# A helical minibinder against a thioredoxin surface

A protein surface built mostly from loops asks a binder to do two things: cover exposed greasy side chains and find partners for exposed backbone polar groups. The site here, on a thioredoxin from unclassified Candidatus Omnitrophota, presents a tryptophan, a methionine and open backbone beside a short helix. None of the binders described here has been made or assayed, so every structure and outcome is a computed prediction.

Target sequence: MSGSIIELNDAKFKSEVGASKIPVMVDFWASWCGPCKMMSPIVEEVAGEYSGKIKMAKLSVEDNPAMATQLGIMNIPTFVFFKNGEEVSRFSGAVSKKELVKHVEEIING

Starting binder, 83 residues: NEEEKKEKKKVRKEFSRIFWKLKNKLHRKRRSGKISEKTFEKFEKELDDLREEFKEAYKKNEKEKYKNALKKLKKLRRKVKNQ

Co-folded model of the target and the binder:
């Protein structure tokens, strides 16, 4: 568990994502999802390295299906990037730390 | 056009809603022992195959095909309910 990753639910989504002054990455996951669990330590590492530059959050589709439905998510893990409350990109599937950092850098610097 | 894009997104949302409901239900039934491992594997494969069918048709903007995938998903929902 990482204290730097915000655990969302459907009720918190608008405030945590919409009110954020920095970019937000939301990790859509489920407890039964092996690849999601493989990504957890990688996300924690990157969250620590980019603290203050991007807000890292996660949302369980087991407990909070409404936002995944609204965003049309059909695969997990899916990582959705937001700026100023608007989705700017997404990708699905487990990736290396290097690949995750590439996505994060593009969002922060773009 | 804008209206066609809105309609297309509505179909994706409906597919996604039913898909996650079924996926979570199958995993709950497996954990609780209400369905056998063999039954779980059968339904999960059908569900995952429909997801890929929908995604392919959606990417290619093949309206009849992705709407048909949604109809198939609704039929699978009934099969799972009857277990």
């Amino acid at each position: 568990m990482s204290g730097s990753i915000i655990e969302l639910n459907d009720a918190k989504f608008k405030s945590e994502v919409g009110a954020s002054k920095i970019p937000v990455m939301v990790d859509f996951w489920a407890s039964w999802c092996g690849p999601c669990k493989m990504m957890s330590p990688i996300v924690e590492e990157v969250a620590g390295e980019y603290s203050g530059k991007i807000k890292m959050a996660k949302l369980s589709v087991e407990d909070n299906p409404a936002m995944a439905t609204q965003l049309g998510i059909m695969n997990i893990p899916t990582f959705v990037f937001f700026k100023n409350g608007e989705e700017v990109s997404r990708f699905s599937g487990a990736v290396s730390k290097k690949e995750l950092v590439k996505h994060v850098e593009e969002i922060i610097n773009g | 056009n804008e209206e066609e894009k809105k309609e297309k997104k509505k179909v994706r949302k409906e597919f996604s809603r039913i898909f996650w409901k079924l996926k979570n239900k199958l995993h709950r039934k497996r954990r609780s022992g209400k369905i056998s491992e063999k039954t779980f594997e059968k339904f999960e494969k059908e569900l995952d195959d429909l997801r890929e069918e929908f995604k392919e048709a959606y990417k290619k903007n093949e309206k009849e095909k992705y709407k048909n995938a949604l109809k198939k998903l609704k039929k699978l929902r009934r099969k799972v309910k009857n277990q």

In the starting model, helix 1 of the binder lies across the site. Its W20 touches target W32, V61 and I73 through I76, and hydrogen bonds to the I73 backbone. Binder K23, N24 and H27 gather around target W32, while R51, F54 and K55 reach from helix 2 to target M74 and N75. Each mutant is built on, and compared with, the best design so far, called the template.

## Helix 1 from target T69 to W32

R17M, in binder helix 1, is superior to the starting design by the score. The arginine rests only on target T69, whereas methionine also reaches P65 and A66, and binder R51 picks up target N75. A flexible, uncharged chain probably suits this patch of small, mostly nonpolar residues. The mutant becomes the template.

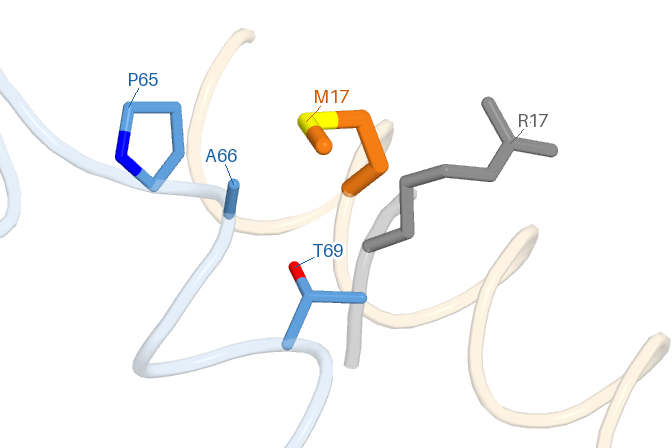
R17M beside target P65, A66 and T69, with the old side chain gray, the new one orange and target residues blue. Throughout, dashed lines are the polar contacts of just the one model drawn; the description keeps to bonds found in a majority of the models.

The helix 1 mutations R12Q, K23M and H27I together are far inferior by the score. In the template, R12 lies against target G72, and K23 and H27 against W32. The mutant cannot be placed reliably on the target, so there are no new contacts to interpret and no single mutation to blame.

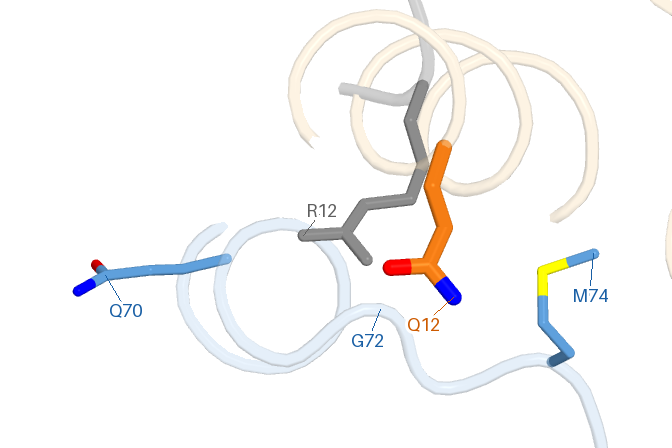
R12Q with target Q70, G72 and M74.

With M17D, the score rates the mutant inferior. Aspartate keeps target T69 but gives up P65 and A66. Binder K13 also leaves T69, and R51 loses a hydrogen bond to the target M74 backbone. A short, charged group seems ill suited to the surface that methionine covers, and M17 stays.

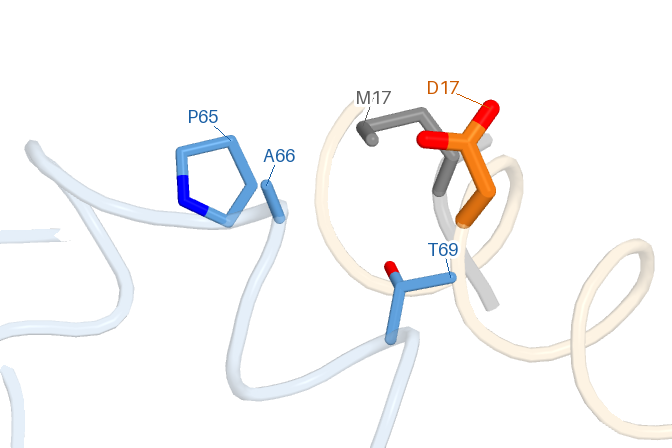
M17D with target P65, A66 and T69.

Pairing R12M with K13M gives a design that is superior by the score. The methionines keep the partners of the residues they replace, target G72 and T69 respectively, and binder S16 gains a contact with target M74. Shedding two charges may make this end of helix 1 easier to bury, although the contribution of each is unresolved. Both enter the template.

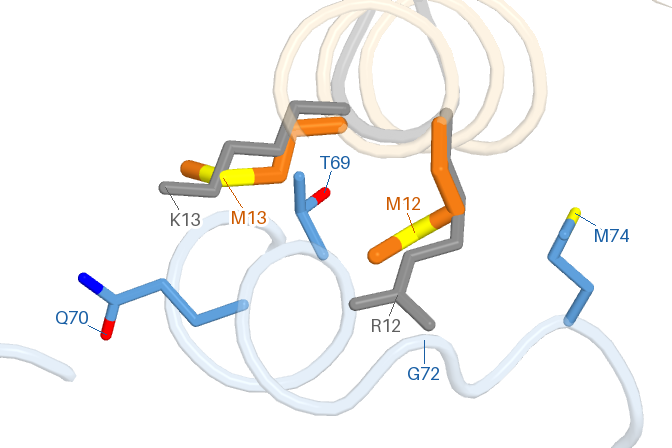
R12M and K13M with target T69, Q70, G72 and M74.

## The flank around target W32

K23Q with N24S is inferior by the score. Glutamine still touches target W32, but serine only grazes V61 and E62, where asparagine hydrogen bonds to W32 and the V61 backbone and lies against E62. Binder W20 loses W32, and S16 and F19 lose M74. New contacts, including a salt bridge from binder R31 to target E62, apparently do not compensate. Either mutation could be responsible.

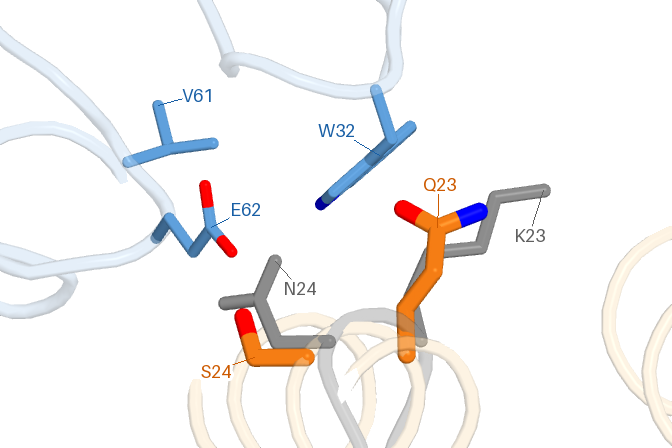
K23Q and N24S with target W32, V61 and E62.

On its own, K23V proves far inferior by the score. Valine still meets target W32, yet binder S16 and F19 come off M74 and R51 comes off N75, while K55 gains M74. Valine is short, branches next to the backbone and favors helices less than lysine does, so it may disturb how helix 1 sits.

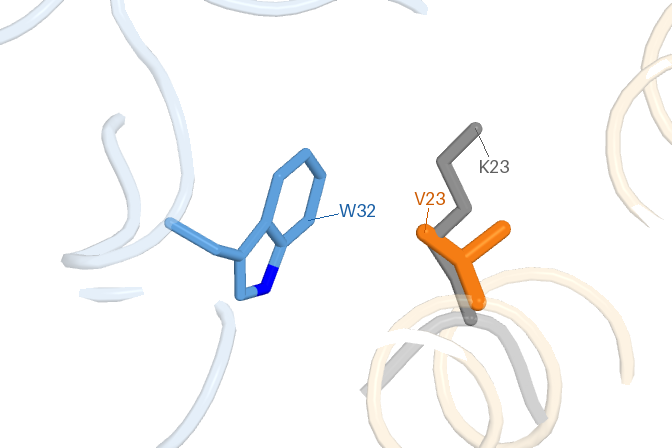
K23V beside target W32.

One turn along the helix, H27V is also far inferior by the score. Both side chains touch target W32. Elsewhere, binder M17 loses target P65 and S16 gains a hydrogen bond to the I73 backbone, small shifts that hardly explain so large a drop. The flat histidine ring may simply fit the tryptophan better.

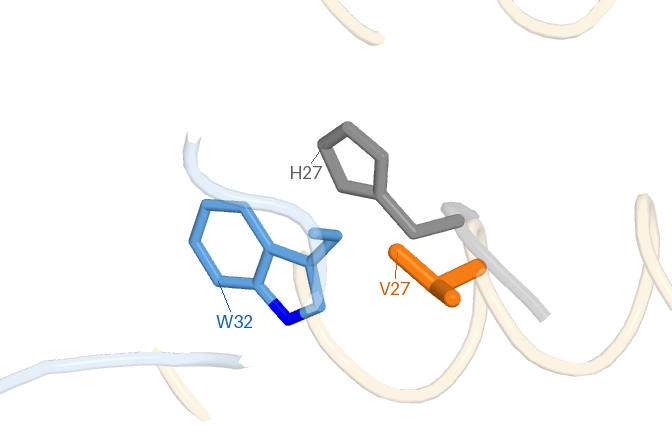
H27V beside target W32.

The score finds K23M plus N24A inferior to the template. Methionine stays on target W32, while alanine keeps only E62 and cannot make the two hydrogen bonds of asparagine. The same M74 and N75 contacts disappear as with K23V, despite gains by binder S16, R31 and K55. The two mutations cannot be separated here, and the template retains K23, N24 and H27.

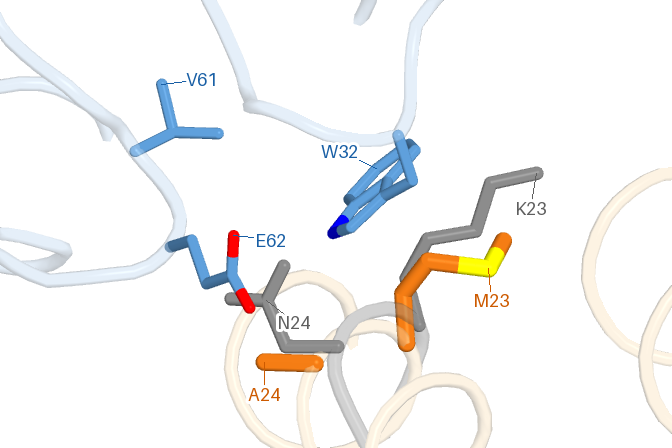
K23M and N24A with target W32, V61 and E62.

## The face spanning target G72, M74 and W32

A mutant carrying M12R, S16V and R31K, all in helix 1, is superior by the score. The restored arginine touches target G72 just as methionine does, and position 31 has no lasting target contact before or after. Valine adds G72 to the T69 and M74 contacts of serine, and binder K55 gains M74 as F19 loses it. Snugger nonpolar packing at position 16 is a plausible cause, though it is not isolated. All three mutations are carried forward.

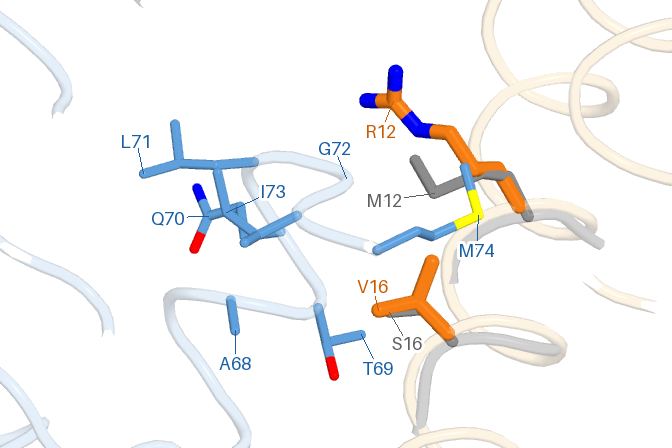
S16V and M12R with target residues A68 through M74.

F19L leaves the score essentially level. Leucine settles against target M74, which phenylalanine only brushes, but binder F15 loses M74 and R51 loses its hydrogen bond to that residue's backbone. The gain and losses may cancel, and F19 is kept.

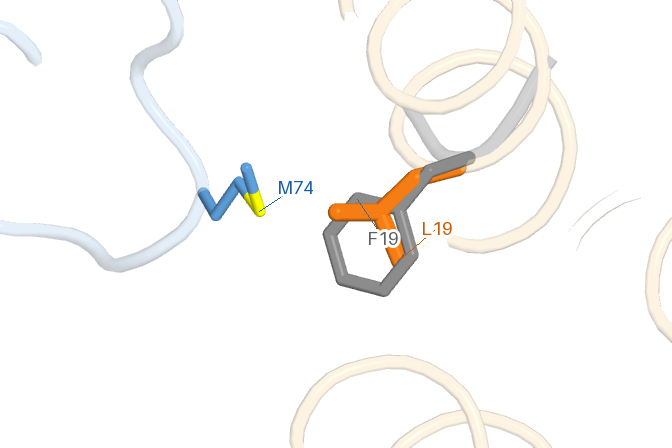
F19L beside target M74.

By the score, K23L is on a par with the template and is not adopted. Leucine takes the place of lysine against target W32, with no other contact changing. The positive charge therefore looks dispensable. Leucine reaches farther than valine and suits a helix better, which may explain their different outcomes, though the templates also differ.

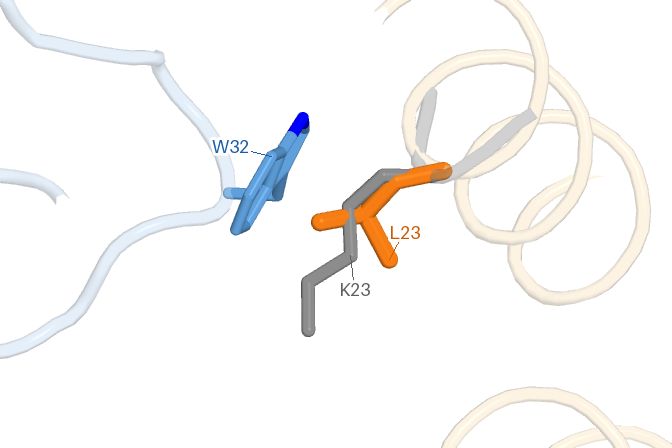
K23L beside target W32.

K6R combined with N24A makes no appreciable difference to the score. Binder position 6 has no stable target contact with either residue. Alanine at 24 forfeits the hydrogen bonds to target W32 and V61 and only skims E62, so those bonds appear to count for little in this template. This also cautions against blaming position 24 alone for the earlier double mutants. Neither mutation is kept.

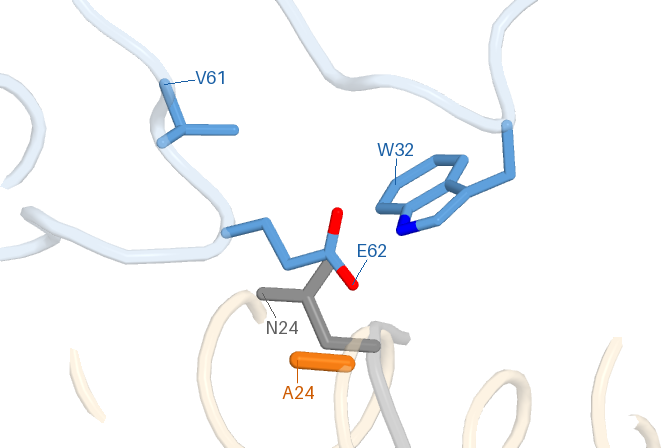
N24A with target W32, V61 and E62.

Together, R12Q and V16Y are far inferior by the score. Glutamine loses the contact that arginine makes with target G72, and tyrosine keeps T69 and M74 but also lets go of G72. Binder F54 leaves M74, although M17 gains A66 and a backbone hydrogen bond to T69. The ring may be too bulky here, but R12Q appears in an earlier badly scoring mutant too, so either could be the cause.

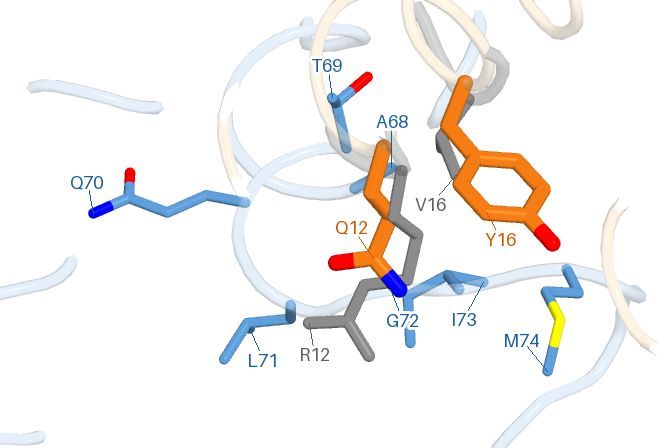
V16Y and R12Q with target residues A68 through M74.

## The periphery and center of the interface

The score is about the same with K21T and Q83N. Binder position 21 in helix 1 and position 83 at the chain's end make no sustained target contact before or after, consistent with the lack of effect. The template is unchanged.

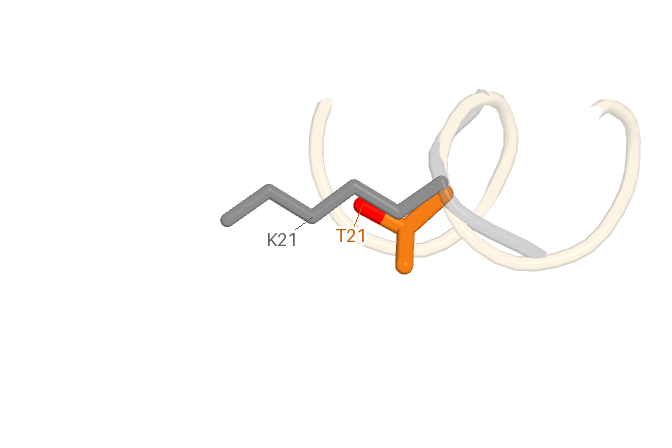
K21T, with no target residue near enough to be drawn.

K23L with N68S likewise scores level with the template and is set aside. Leucine again replaces lysine on target W32, while binder position 68, in helix 3, has no regular contact as either residue. The result agrees with K23L alone.

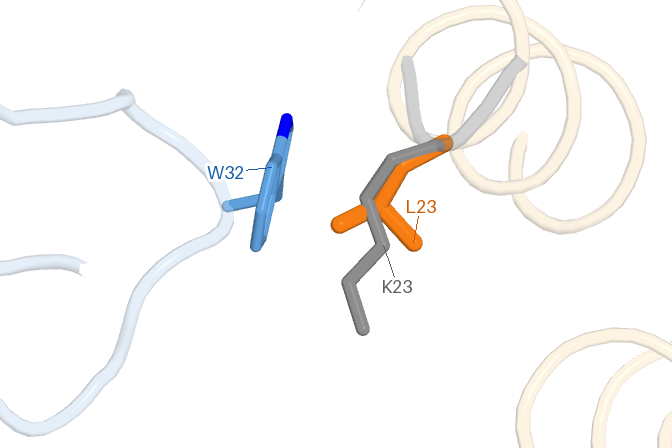
K23L next to target W32.

W20V is far inferior by the score. Tryptophan spans target W32, V61, I73, M74, N75 and I76 and hydrogen bonds to the I73 backbone. Valine loses all of this and touches only P65. Binder R12, M13 and F54 lose their partners too, although F19 gains M74. The indole, with its broad face and NH donor, probably seats the whole helix.

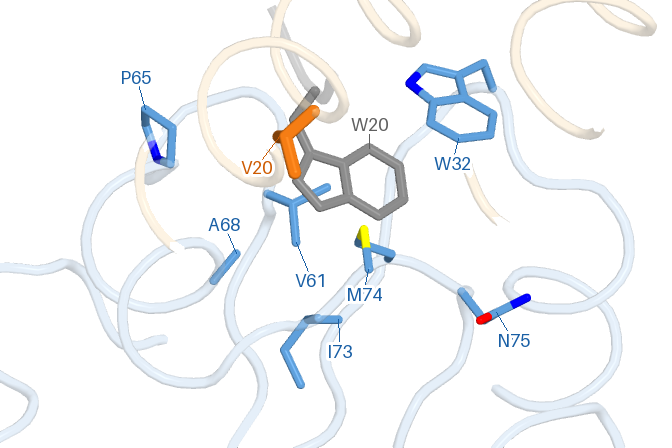
W20V with target W32, V61, P65, A68, I73, M74 and N75.

## The assembled interface

The best design overall is the template produced by M12R, S16V and R31K. It differs from the start by K13M, S16V, R17M and R31K, is far superior to it by the score, and has a confidently predicted interface.

Final binder: NEEEKKEKKKVRMEFVMIFWKLKNKLHRKRKSGKISEKTFEKFEKELDDLREEFKEAYKKNEKEKYKNALKKLKKLRRKVKNQ

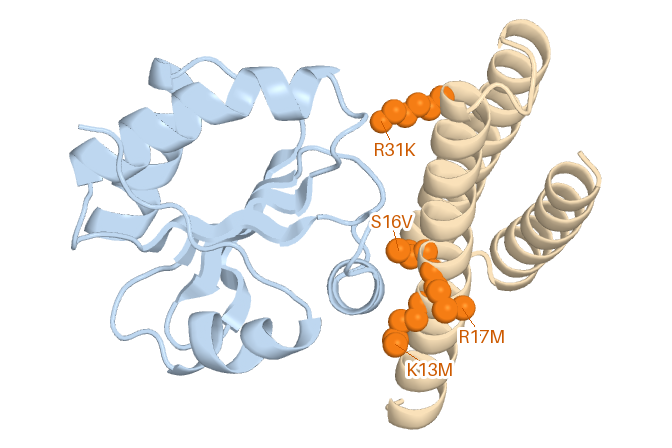
The final complex, with the target pale blue, the binder pale orange and side chains that differ from the start as orange spheres.

The predictions favor a tryptophan at binder position 20, covering the target's I73 to I76 loop and bonding to its backbone. Along target T69 and G72 they favor nonpolar side chains: methionine at 17 has the clearest support, while methionine at 13 and compact valine at 16 arrive only in combinations. Position 12 reaches G72 as either arginine or methionine.

Against target W32, the models prefer histidine to valine at 27 and accept lysine or leucine at 23. The hydrogen bonds of N24 appear optional in the final template. Binder F15, R51, F54 and K55 enclose target M74, with R51 and K55 adding hydrogen bonds, though none of these is varied.

For predicted binding, avoid valine at 20, 23 or 27 and aspartate at 17. Glutamine at 12 and tyrosine at 16 are also suspect, although neither is examined alone.